A Nanobody on a Plant Peptidase A1 Domain: Changes at the Interface

The target was a peptidase A1 domain-containing protein from Mesangiospermae, the group that holds most flowering plants; the chain shown may be one domain of it. The binder was a nanobody of 118 residues. Nothing here was measured: the structures were computed, and every reported effect rests on how a structure prediction model scored the interface. Residues are numbered sequentially along each chain shown, not by an antibody scheme.

Target sequence: MGHFICYPPIELDVMSILSYTPLLQHPTTPDYYISVNAISINGEGRHFDGLGHGGVKLSTMVPYTTLRSHIYRSFLKNFVKATRGIPRAKRVKPFDLCLKTRTLGWTRVGLPVPQIDLELANGKNRTIFGANSMKKVSDNVACLAFVDGGKRAEQAVVIGSYQMENNFFLFDLVESRLGFSSSLFFVRTTCANFNFTSTL
Starting nanobody: QVQLVESGGGLVQPGGSLRLSCVDSRSISGFHRHNWYRQAPGKERELVAALSKSGKTHYADSVKGRFTISRDNAKNTVYLQMRDLKPEDTAVYYCNLRIYKGGAEDPWGQGTQVTVSS

In its predicted pose, the starting nanobody met a polar, partly acidic surface. In the third CDR loop, binder Arg98 formed salt bridges with target Asp117 and Glu119, Tyr100 lay on Asn42 and Gly43, the backbone of Gly102 hydrogen-bonded to Gln115, and Asp106 hydrogen-bonded to Asn125. Arg33, in the first loop, also paired with Glu119, packed on His47 and reached the backbone of Gly43. In the second loop, Lys53 bonded to the backbone of Asn42 and His58 rested on His47. Framework residues closed one side: Tyr37 and Trp108 on Gly123, Arg45 on the backbone of Asn122, Glu44 against Pro22 and Leu47 against Asn37. This was the first working design.

1. The first candidate carried two changes: histidine 58 to arginine, in the second CDR loop, and tyrosine 100 to phenylalanine, in the third. His58 had packed on target His47, and Tyr100 on Asn42 and Gly43. The double variant showed much poorer predicted binding, and the model could not place it with confidence, so the working design stood. One plausible factor is the exchange of a ring for a long charged chain at 58, but the pair was not separated.

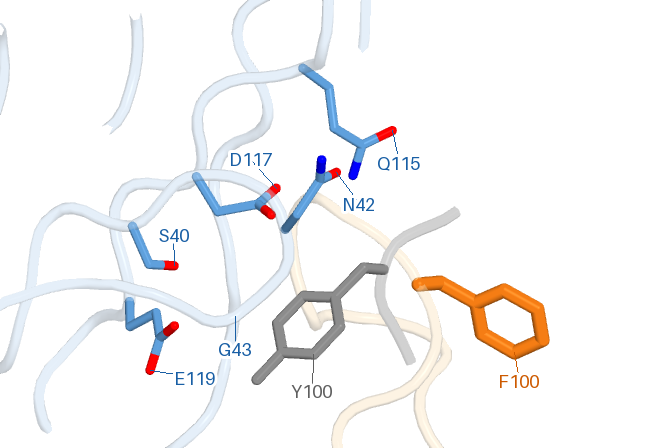
Tyrosine 100 to phenylalanine, laid onto the earlier design's pose, with the old side chain in gray, the new one in orange and target residues including Asn42 and Gly43 in blue. Here and below, any dashes link polar atoms that lie close in one sampled model; only those that persist from model to model count as bonds in the text.

2. Four changes in the third loop came next: arginine 98 to serine, glycine 102 to glutamine, glycine 103 to glutamine and aspartate 106 to glutamate. Arg98 had held Asp117 and Glu119, Gly102 had bonded to Gln115 through its backbone, Gly103 had only grazed Phe129, and Asp106 had bonded to Asn125. Think of this set as a large predicted downgrade to binding; it left no reliable pose, and nothing was carried forward. Serine has no charge to offer the two target acids, which probably contributed.

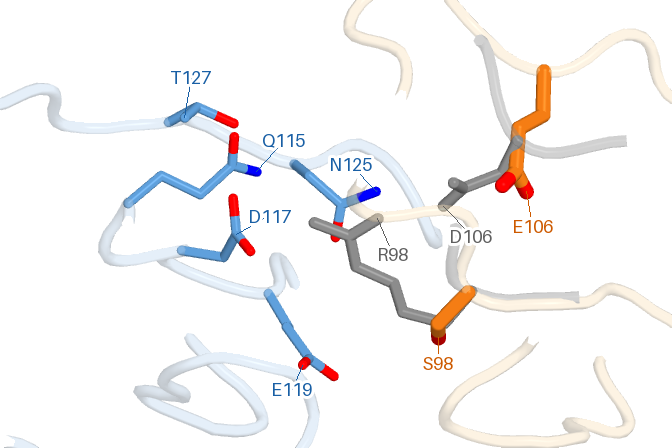
Arginine 98 to serine and aspartate 106 to glutamate, laid onto the earlier design's pose, near target Asp117, Glu119 and Asn125.

3. A single change followed, glycine 103 to phenylalanine. This glycine, in the third loop, had made only slight contact with target Phe129. The complex between the target and this variant was predicted to bind far less tightly than the working design, which was kept. The interface was not modelled with confidence, so the contacts do not explain the drop. A large ring replacing a hydrogen may have been hard to accommodate in that loop.

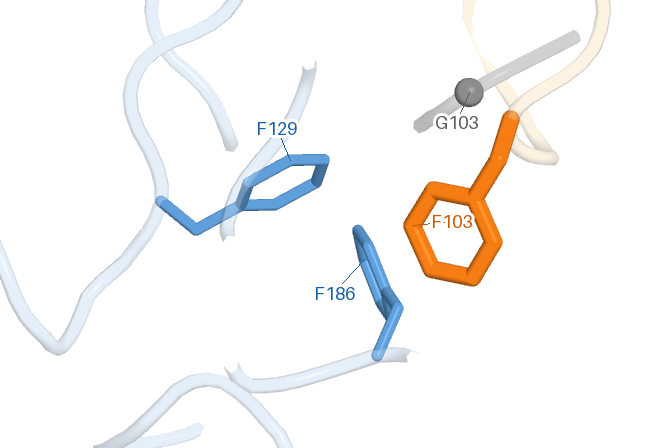
Glycine 103 to phenylalanine, with target Phe129 and Phe186.

4. The next candidate combined arginine 98 to serine, lysine 101 to asparagine, glycine 102 to phenylalanine and glycine 103 to tyrosine. Besides the salt bridges of Arg98 and the backbone bond of Gly102, the old residues offered little: Lys101 brushed Gln115 and Gly103 brushed Phe129. The variant showed far poorer predicted binding, again without a dependable pose, and the working design did not change. Loss of the positive charge at 98 is a likely contributor, though two bulky aromatics arrived with it.

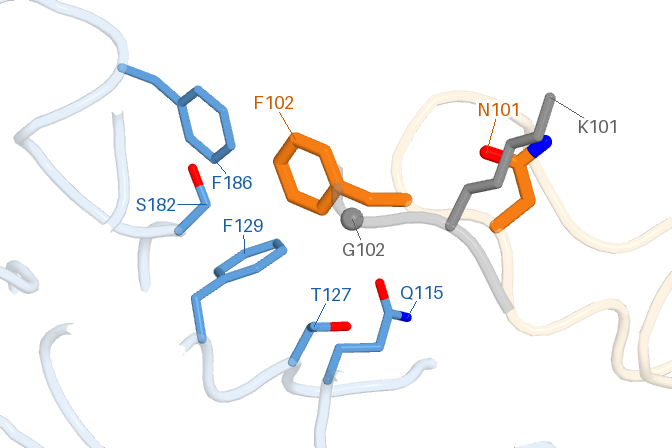
Glycine 102 to phenylalanine and lysine 101 to asparagine, near target Gln115, Phe129 and Phe186.

5. Four changes were again made together: arginine 98 to tyrosine, tyrosine 100 to aspartate, lysine 101 to glycine and glycine 102 to histidine. The residues replaced included the partner of Asp117 and Glu119 at 98 and the ring over Asn42 and Gly43 at 100. This set is best thought of as a large downgrade to predicted binding, with no trustworthy placement, and it was set aside. Tyrosine brings an aromatic ring to 98 but no positive charge for the target's acids, a probable part of the loss.

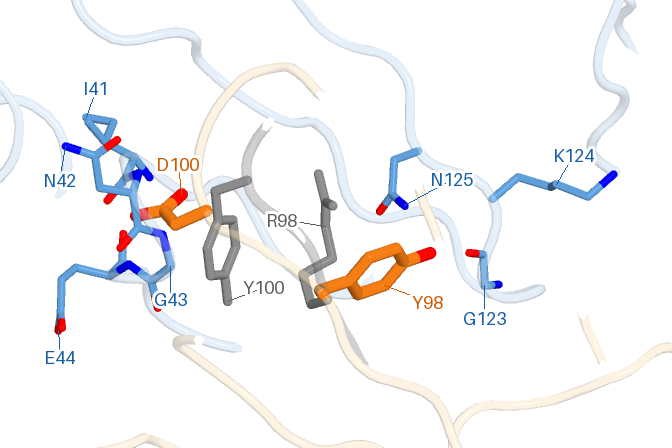
Tyrosine 100 to aspartate and arginine 98 to tyrosine, laid onto the earlier design's pose, near target Asn42, Gly43 and Glu44.

6. This candidate paired serine 52 to tyrosine, in the second loop, with arginine 98 to lysine. Ser52 had made no lasting contact with the target, while Arg98 held its two acids. The complex was predicted to bind more tightly than the working design, and both changes were carried forward. Tyr52 now packed on target Arg46 and hydrogen-bonded to His47, both to its side chain and to its backbone. Lys98 kept both salt bridges and packed on Gly43 and Glu119. Nearby, binder His32 came to rest on Gly43 and Glu44, Arg33 shifted its bond from the backbone of Gly43 to that of Gly45, and Tyr100 lost its packing on Asn42. The new tyrosine contacts probably helped, but the two changes were not tested apart.

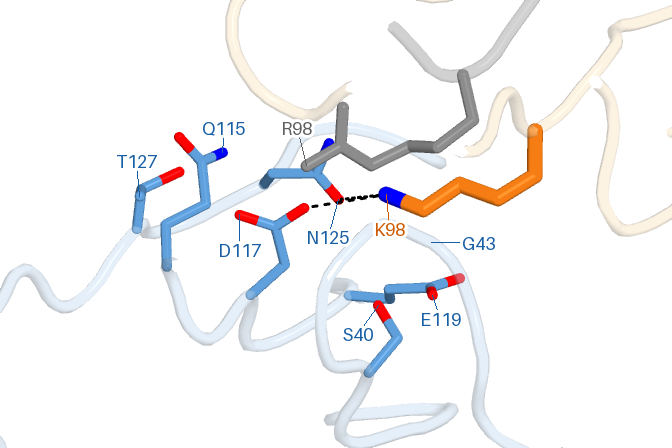
Arginine 98 to lysine, with target Asp117, Glu119 and Gly43 among the residues drawn.

7. Lysine 56 to glycine was tried alone. In the working design this second-loop lysine packed on target Arg46, one positive charge close to another. The glycine variant showed better predicted binding and became the working design. Gly56 itself made no lasting contact, so the gain came with a contact removed. Relief of the repulsion between like charges is the likely reason.

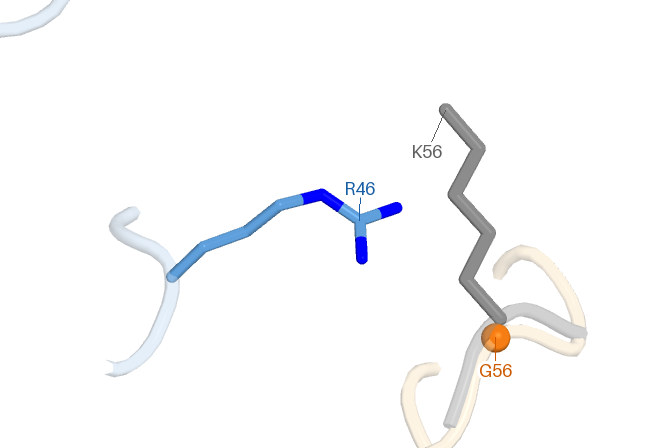
Lysine 56 to glycine, beside target Arg46.

8. Glycine 103 to phenylalanine was tried again, alone, on the altered background. Gly103 now had no steady contact with the target. Think of the change here as neutral for predicted binding: the variant scored about the same, and the working design kept its glycine. Phe103 did pack on target Phe129 and Phe186, so new aromatic contact brought no clear gain. The same change had cost a great deal in the starting design, which suggests that its effect depends on the surrounding interface.

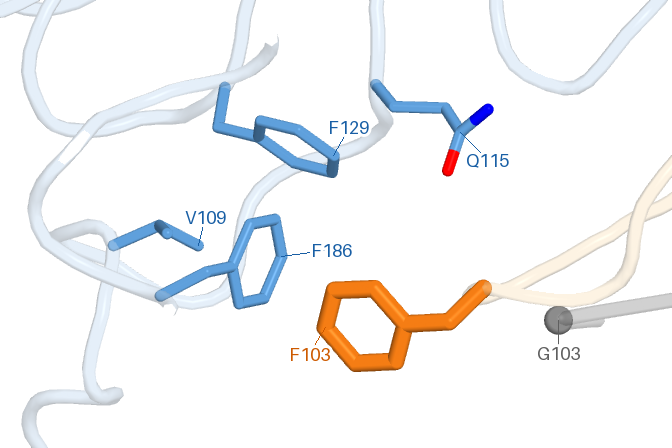
Glycine 103 to phenylalanine, with target Val109, Gln115, Phe129 and Phe186.

9. Serine 54 to glutamine, in the second loop, was another single change. Ser54 had scarcely met target Arg46. The complex with the glutamine variant was predicted to bind about as tightly as the working design, which was retained. Gln54 made no lasting contact. Elsewhere, Arg33 gained a hydrogen bond to His47, Leu47 packed on Asn37, and the backbone of Gly55 bonded to Arg46. Why these additions did not register as a gain is not clear from the contacts.

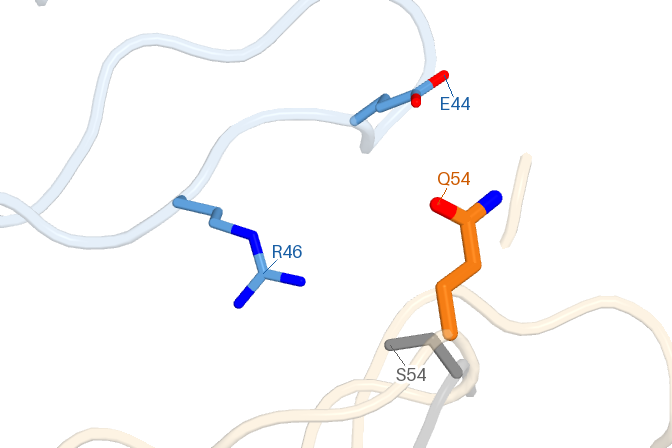
Serine 54 to glutamine, near target Glu44 and Arg46.

10. Four changes spanned all three loops: asparagine 35 to glycine, tyrosine 52 to histidine, histidine 58 to tyrosine and tyrosine 100 to valine. Asn35 had made slight contact with His47, and Tyr100 with Asn42. Tyr52 had packed on Arg46 and bonded to His47, and His58 had packed on His47. The combined variant showed far poorer predicted binding and no confident placement, so none of it was kept. Losing the larger, hydroxyl-bearing ring at 52 may have contributed, but four changes at once hide the cause.

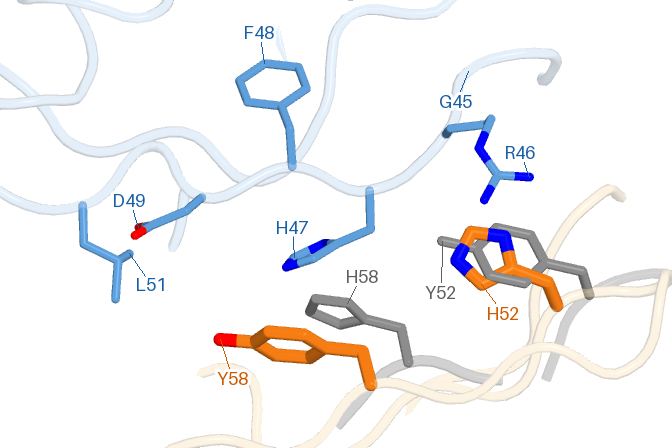
Tyrosine 52 to histidine and histidine 58 to tyrosine, near target Arg46 and His47.

11. The next set was phenylalanine 31 to threonine, tyrosine 100 to isoleucine, glycine 102 to arginine and glycine 103 to phenylalanine. Before the changes, only Tyr100 among these touched the target, and only lightly, at Asn42. Think of the set as an upgrade to predicted binding; all four changes entered the working design. Ile100 packed on Asn42, while Phe103 packed on Val109, Phe129 and Phe186 and its backbone bonded to Gln115. Arg102 lightly met Val109, Pro112, Val113 and Gln115, and Thr31 made no steady contact. Arg33 also bonded to His47, Tyr52 packed on His47, and Lys53 formed a salt bridge with Glu44, while His32 gave up its contacts with Gly43, Glu44 and Gly45. Apolar packing around Phe103 is a reasonable partial explanation, but the set was not taken apart.

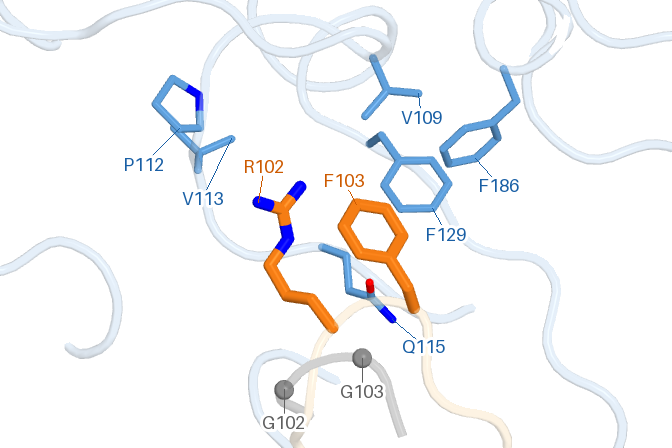
Glycine 103 to phenylalanine and glycine 102 to arginine, with target Val109, Pro112, Val113, Gln115, Phe129 and Phe186.

12. Two changes followed: glycine 56 to tryptophan and isoleucine 100 to phenylalanine. Gly56 had only skimmed Arg46, and Ile100 had packed on Asn42. The complex was predicted to bind much less tightly than the working design, with no credible pose, and the working design was unchanged. Both new side chains are bulkier than the old ones, and crowding is a possible cause, though neither was tested alone.

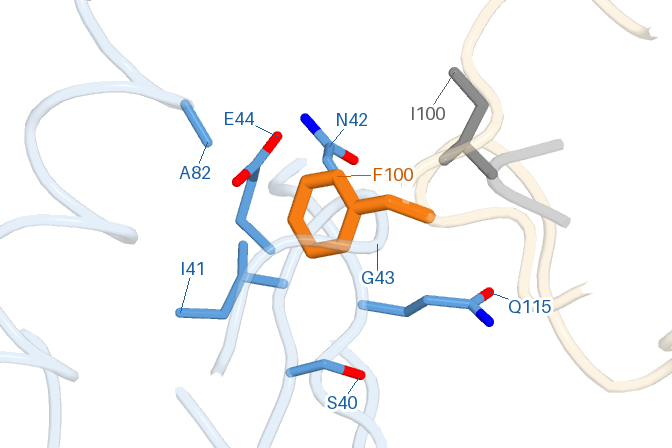
Isoleucine 100 to phenylalanine, laid onto the earlier design's pose, with target Asn42, Gly43 and Glu44 among the residues drawn.

13. This candidate carried arginine 33 to lysine, tyrosine 52 to threonine, lysine 98 to threonine and phenylalanine 103 to isoleucine. All four old residues were well engaged: Arg33 with His47 and Glu119, Tyr52 with Arg46 and His47, Lys98 with Asp117 and Glu119, and Phe103 with Val109, Phe129, Phe186 and Gln115. The variant showed far poorer predicted binding, its pose was uncertain, and no change was adopted. Threonine at 98 removes the charge that faced two acids, a likely contributor among several.

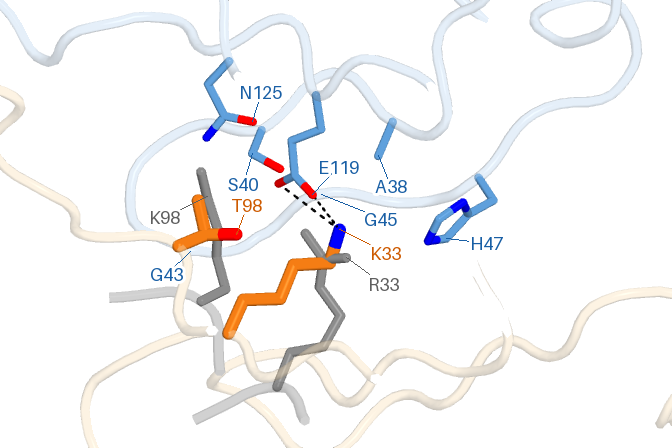
Arginine 33 to lysine and lysine 98 to threonine, near target His47 and Glu119.

14. In the second loop, lysine 53 to tyrosine was joined with histidine 58 to isoleucine. Lys53 had formed a salt bridge with target Glu44, and His58 had packed on His47. The pair amounted to a large downgrade to predicted binding and was dropped. Tyr53 found no lasting contact, whereas Ile58 still packed on His47. Hydrogen bonds also vanished from Arg33 to His47, from the backbone of Thr57 to Arg46 and from the backbone of Phe103 to Gln115. Loss of the charge pair with Glu44 probably mattered, but its share is unknown.

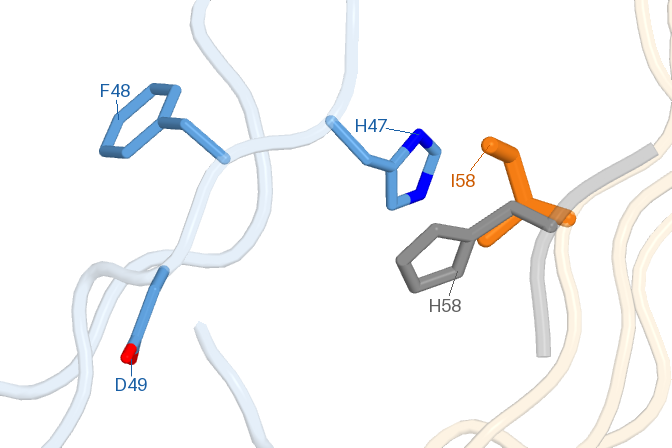
Histidine 58 to isoleucine, near target His47, Phe48 and Asp49.

15. Tyrosine 52 to leucine and threonine 57 to serine were tried together. Tyr52 had packed on Arg46 and His47 and bonded to His47; the backbone of Thr57 had bonded to Arg46. The complex was predicted to bind far less tightly than the working design, which remained in place. Leu52 kept only slight contact with His47, Ser57 had none that lasted, and Arg33 lost its bond to His47, although Leu47 gained packing on Asn37. Leucine cannot hydrogen-bond through its side chain, which fits the lost contacts at 52.

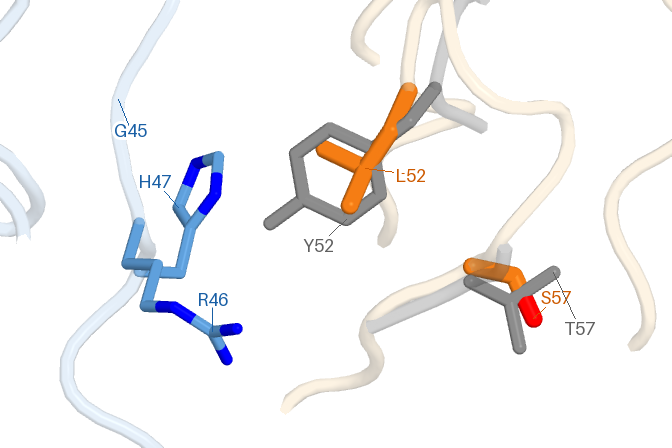
Tyrosine 52 to leucine and threonine 57 to serine, with target Gly45, Arg46 and His47.

16. Four changes were combined: arginine 33 to isoleucine, tyrosine 52 to phenylalanine, histidine 58 to lysine and isoleucine 100 to leucine. They replaced the partner of Glu119 and His47 at 33, the hydrogen-bonding ring at 52, the ring on His47 at 58 and the apolar contact with Asn42 at 100. The variant showed far poorer predicted binding, without a confident pose, and was not carried forward. Isoleucine cannot pair with Glu119, a likely part of the loss, though the other three changes may share it.

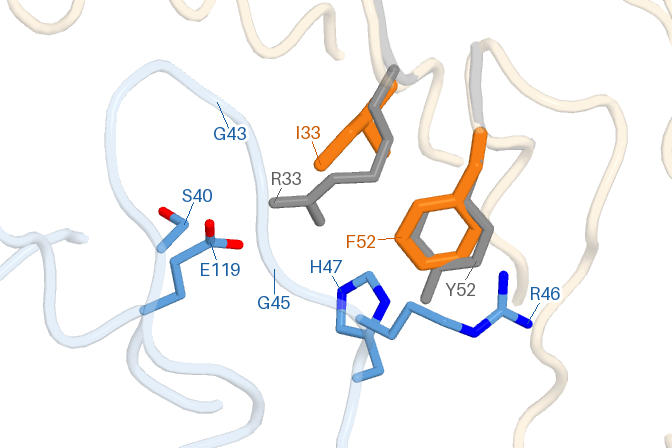
Tyrosine 52 to phenylalanine and arginine 33 to isoleucine, laid onto the earlier design's pose, near target Arg46, His47 and Glu119.

17. Arginine 102 to tryptophan was a single change in the third loop. Arg102 had only light contact with target Val109, Pro112, Val113 and Gln115. Think of this change as a plain downgrade to predicted binding; arginine stayed. Trp102 packed on Pro112, Val113 and Pro114, more firmly than arginine had, so the visible contacts do not account for the result.

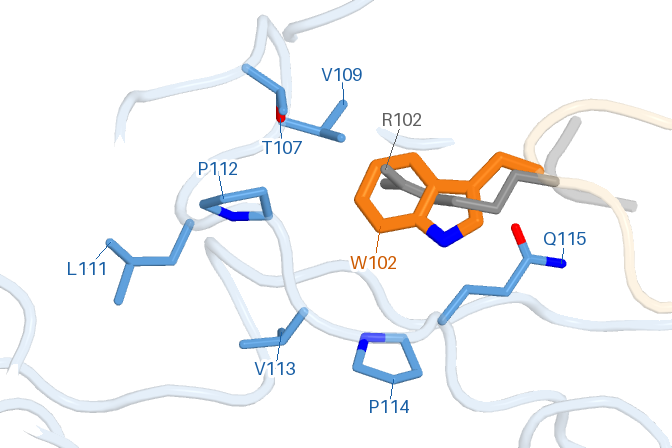
Arginine 102 to tryptophan, with target Pro112, Val113 and Pro114 among the residues drawn.

The best design overall was therefore the working design reached with the eleventh candidate. It differed from the start by phenylalanine 31 to threonine, serine 52 to tyrosine, lysine 56 to glycine, arginine 98 to lysine, tyrosine 100 to isoleucine, glycine 102 to arginine and glycine 103 to phenylalanine. Its predicted binding was far better than that of the starting nanobody, and its interface was modelled with confidence.

Final nanobody: QVQLVESGGGLVQPGGSLRLSCVDSRSISGTHRHNWYRQAPGKERELVAALYKSGGTHYADSVKGRFTISRDNAKNTVYLQMRDLKPEDTAVYYCNLKIIKRFAEDPWGQGTQVTVSS

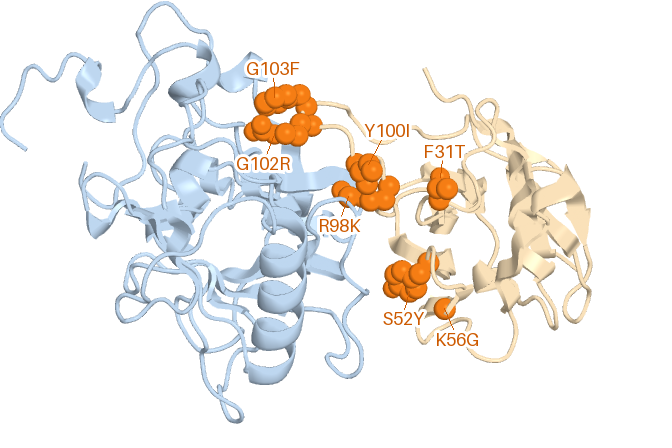
The whole final complex, with the target in pale blue, the binder in pale orange and the side chains that differ from the start as orange spheres.

What this target wants from a binder, as far as the predictions show, is first a positive charge facing Asp117 and Glu119. Position 98 met that need with arginine or lysine, and every set that put serine, tyrosine or threonine there fell sharply. Arg33 supported the same acidic patch and also held His47; sets with lysine or isoleucine at 33 did poorly, but always alongside other changes.

Around Arg46 and His47, the predictions favor tyrosine at 52, which can both pack and hydrogen-bond. Histidine, threonine, leucine and phenylalanine there all appeared in losing sets. Histidine at 58 is best kept, since arginine, tyrosine, isoleucine and lysine fared no better in combination. Position 56 favors a small, uncharged residue: removing lysine beside Arg46 helped on its own, while tryptophan appeared in a failed pair. Lys53 is worth keeping opposite Glu44, though its one replacement was not isolated.

At the far end of the third loop, phenylalanine at 103 suits the apolar patch of Val109, Phe129 and Phe186, but only in the right setting, for alone it was harmful at first and neutral later. Isoleucine at 100 belonged to a winning set. At 102, arginine was favored over tryptophan, a reminder that more packing does not always mean better predicted binding. The things to avoid are losing positive charge opposite the acids, placing it against Arg46, and adding bulk on the strength of contacts alone.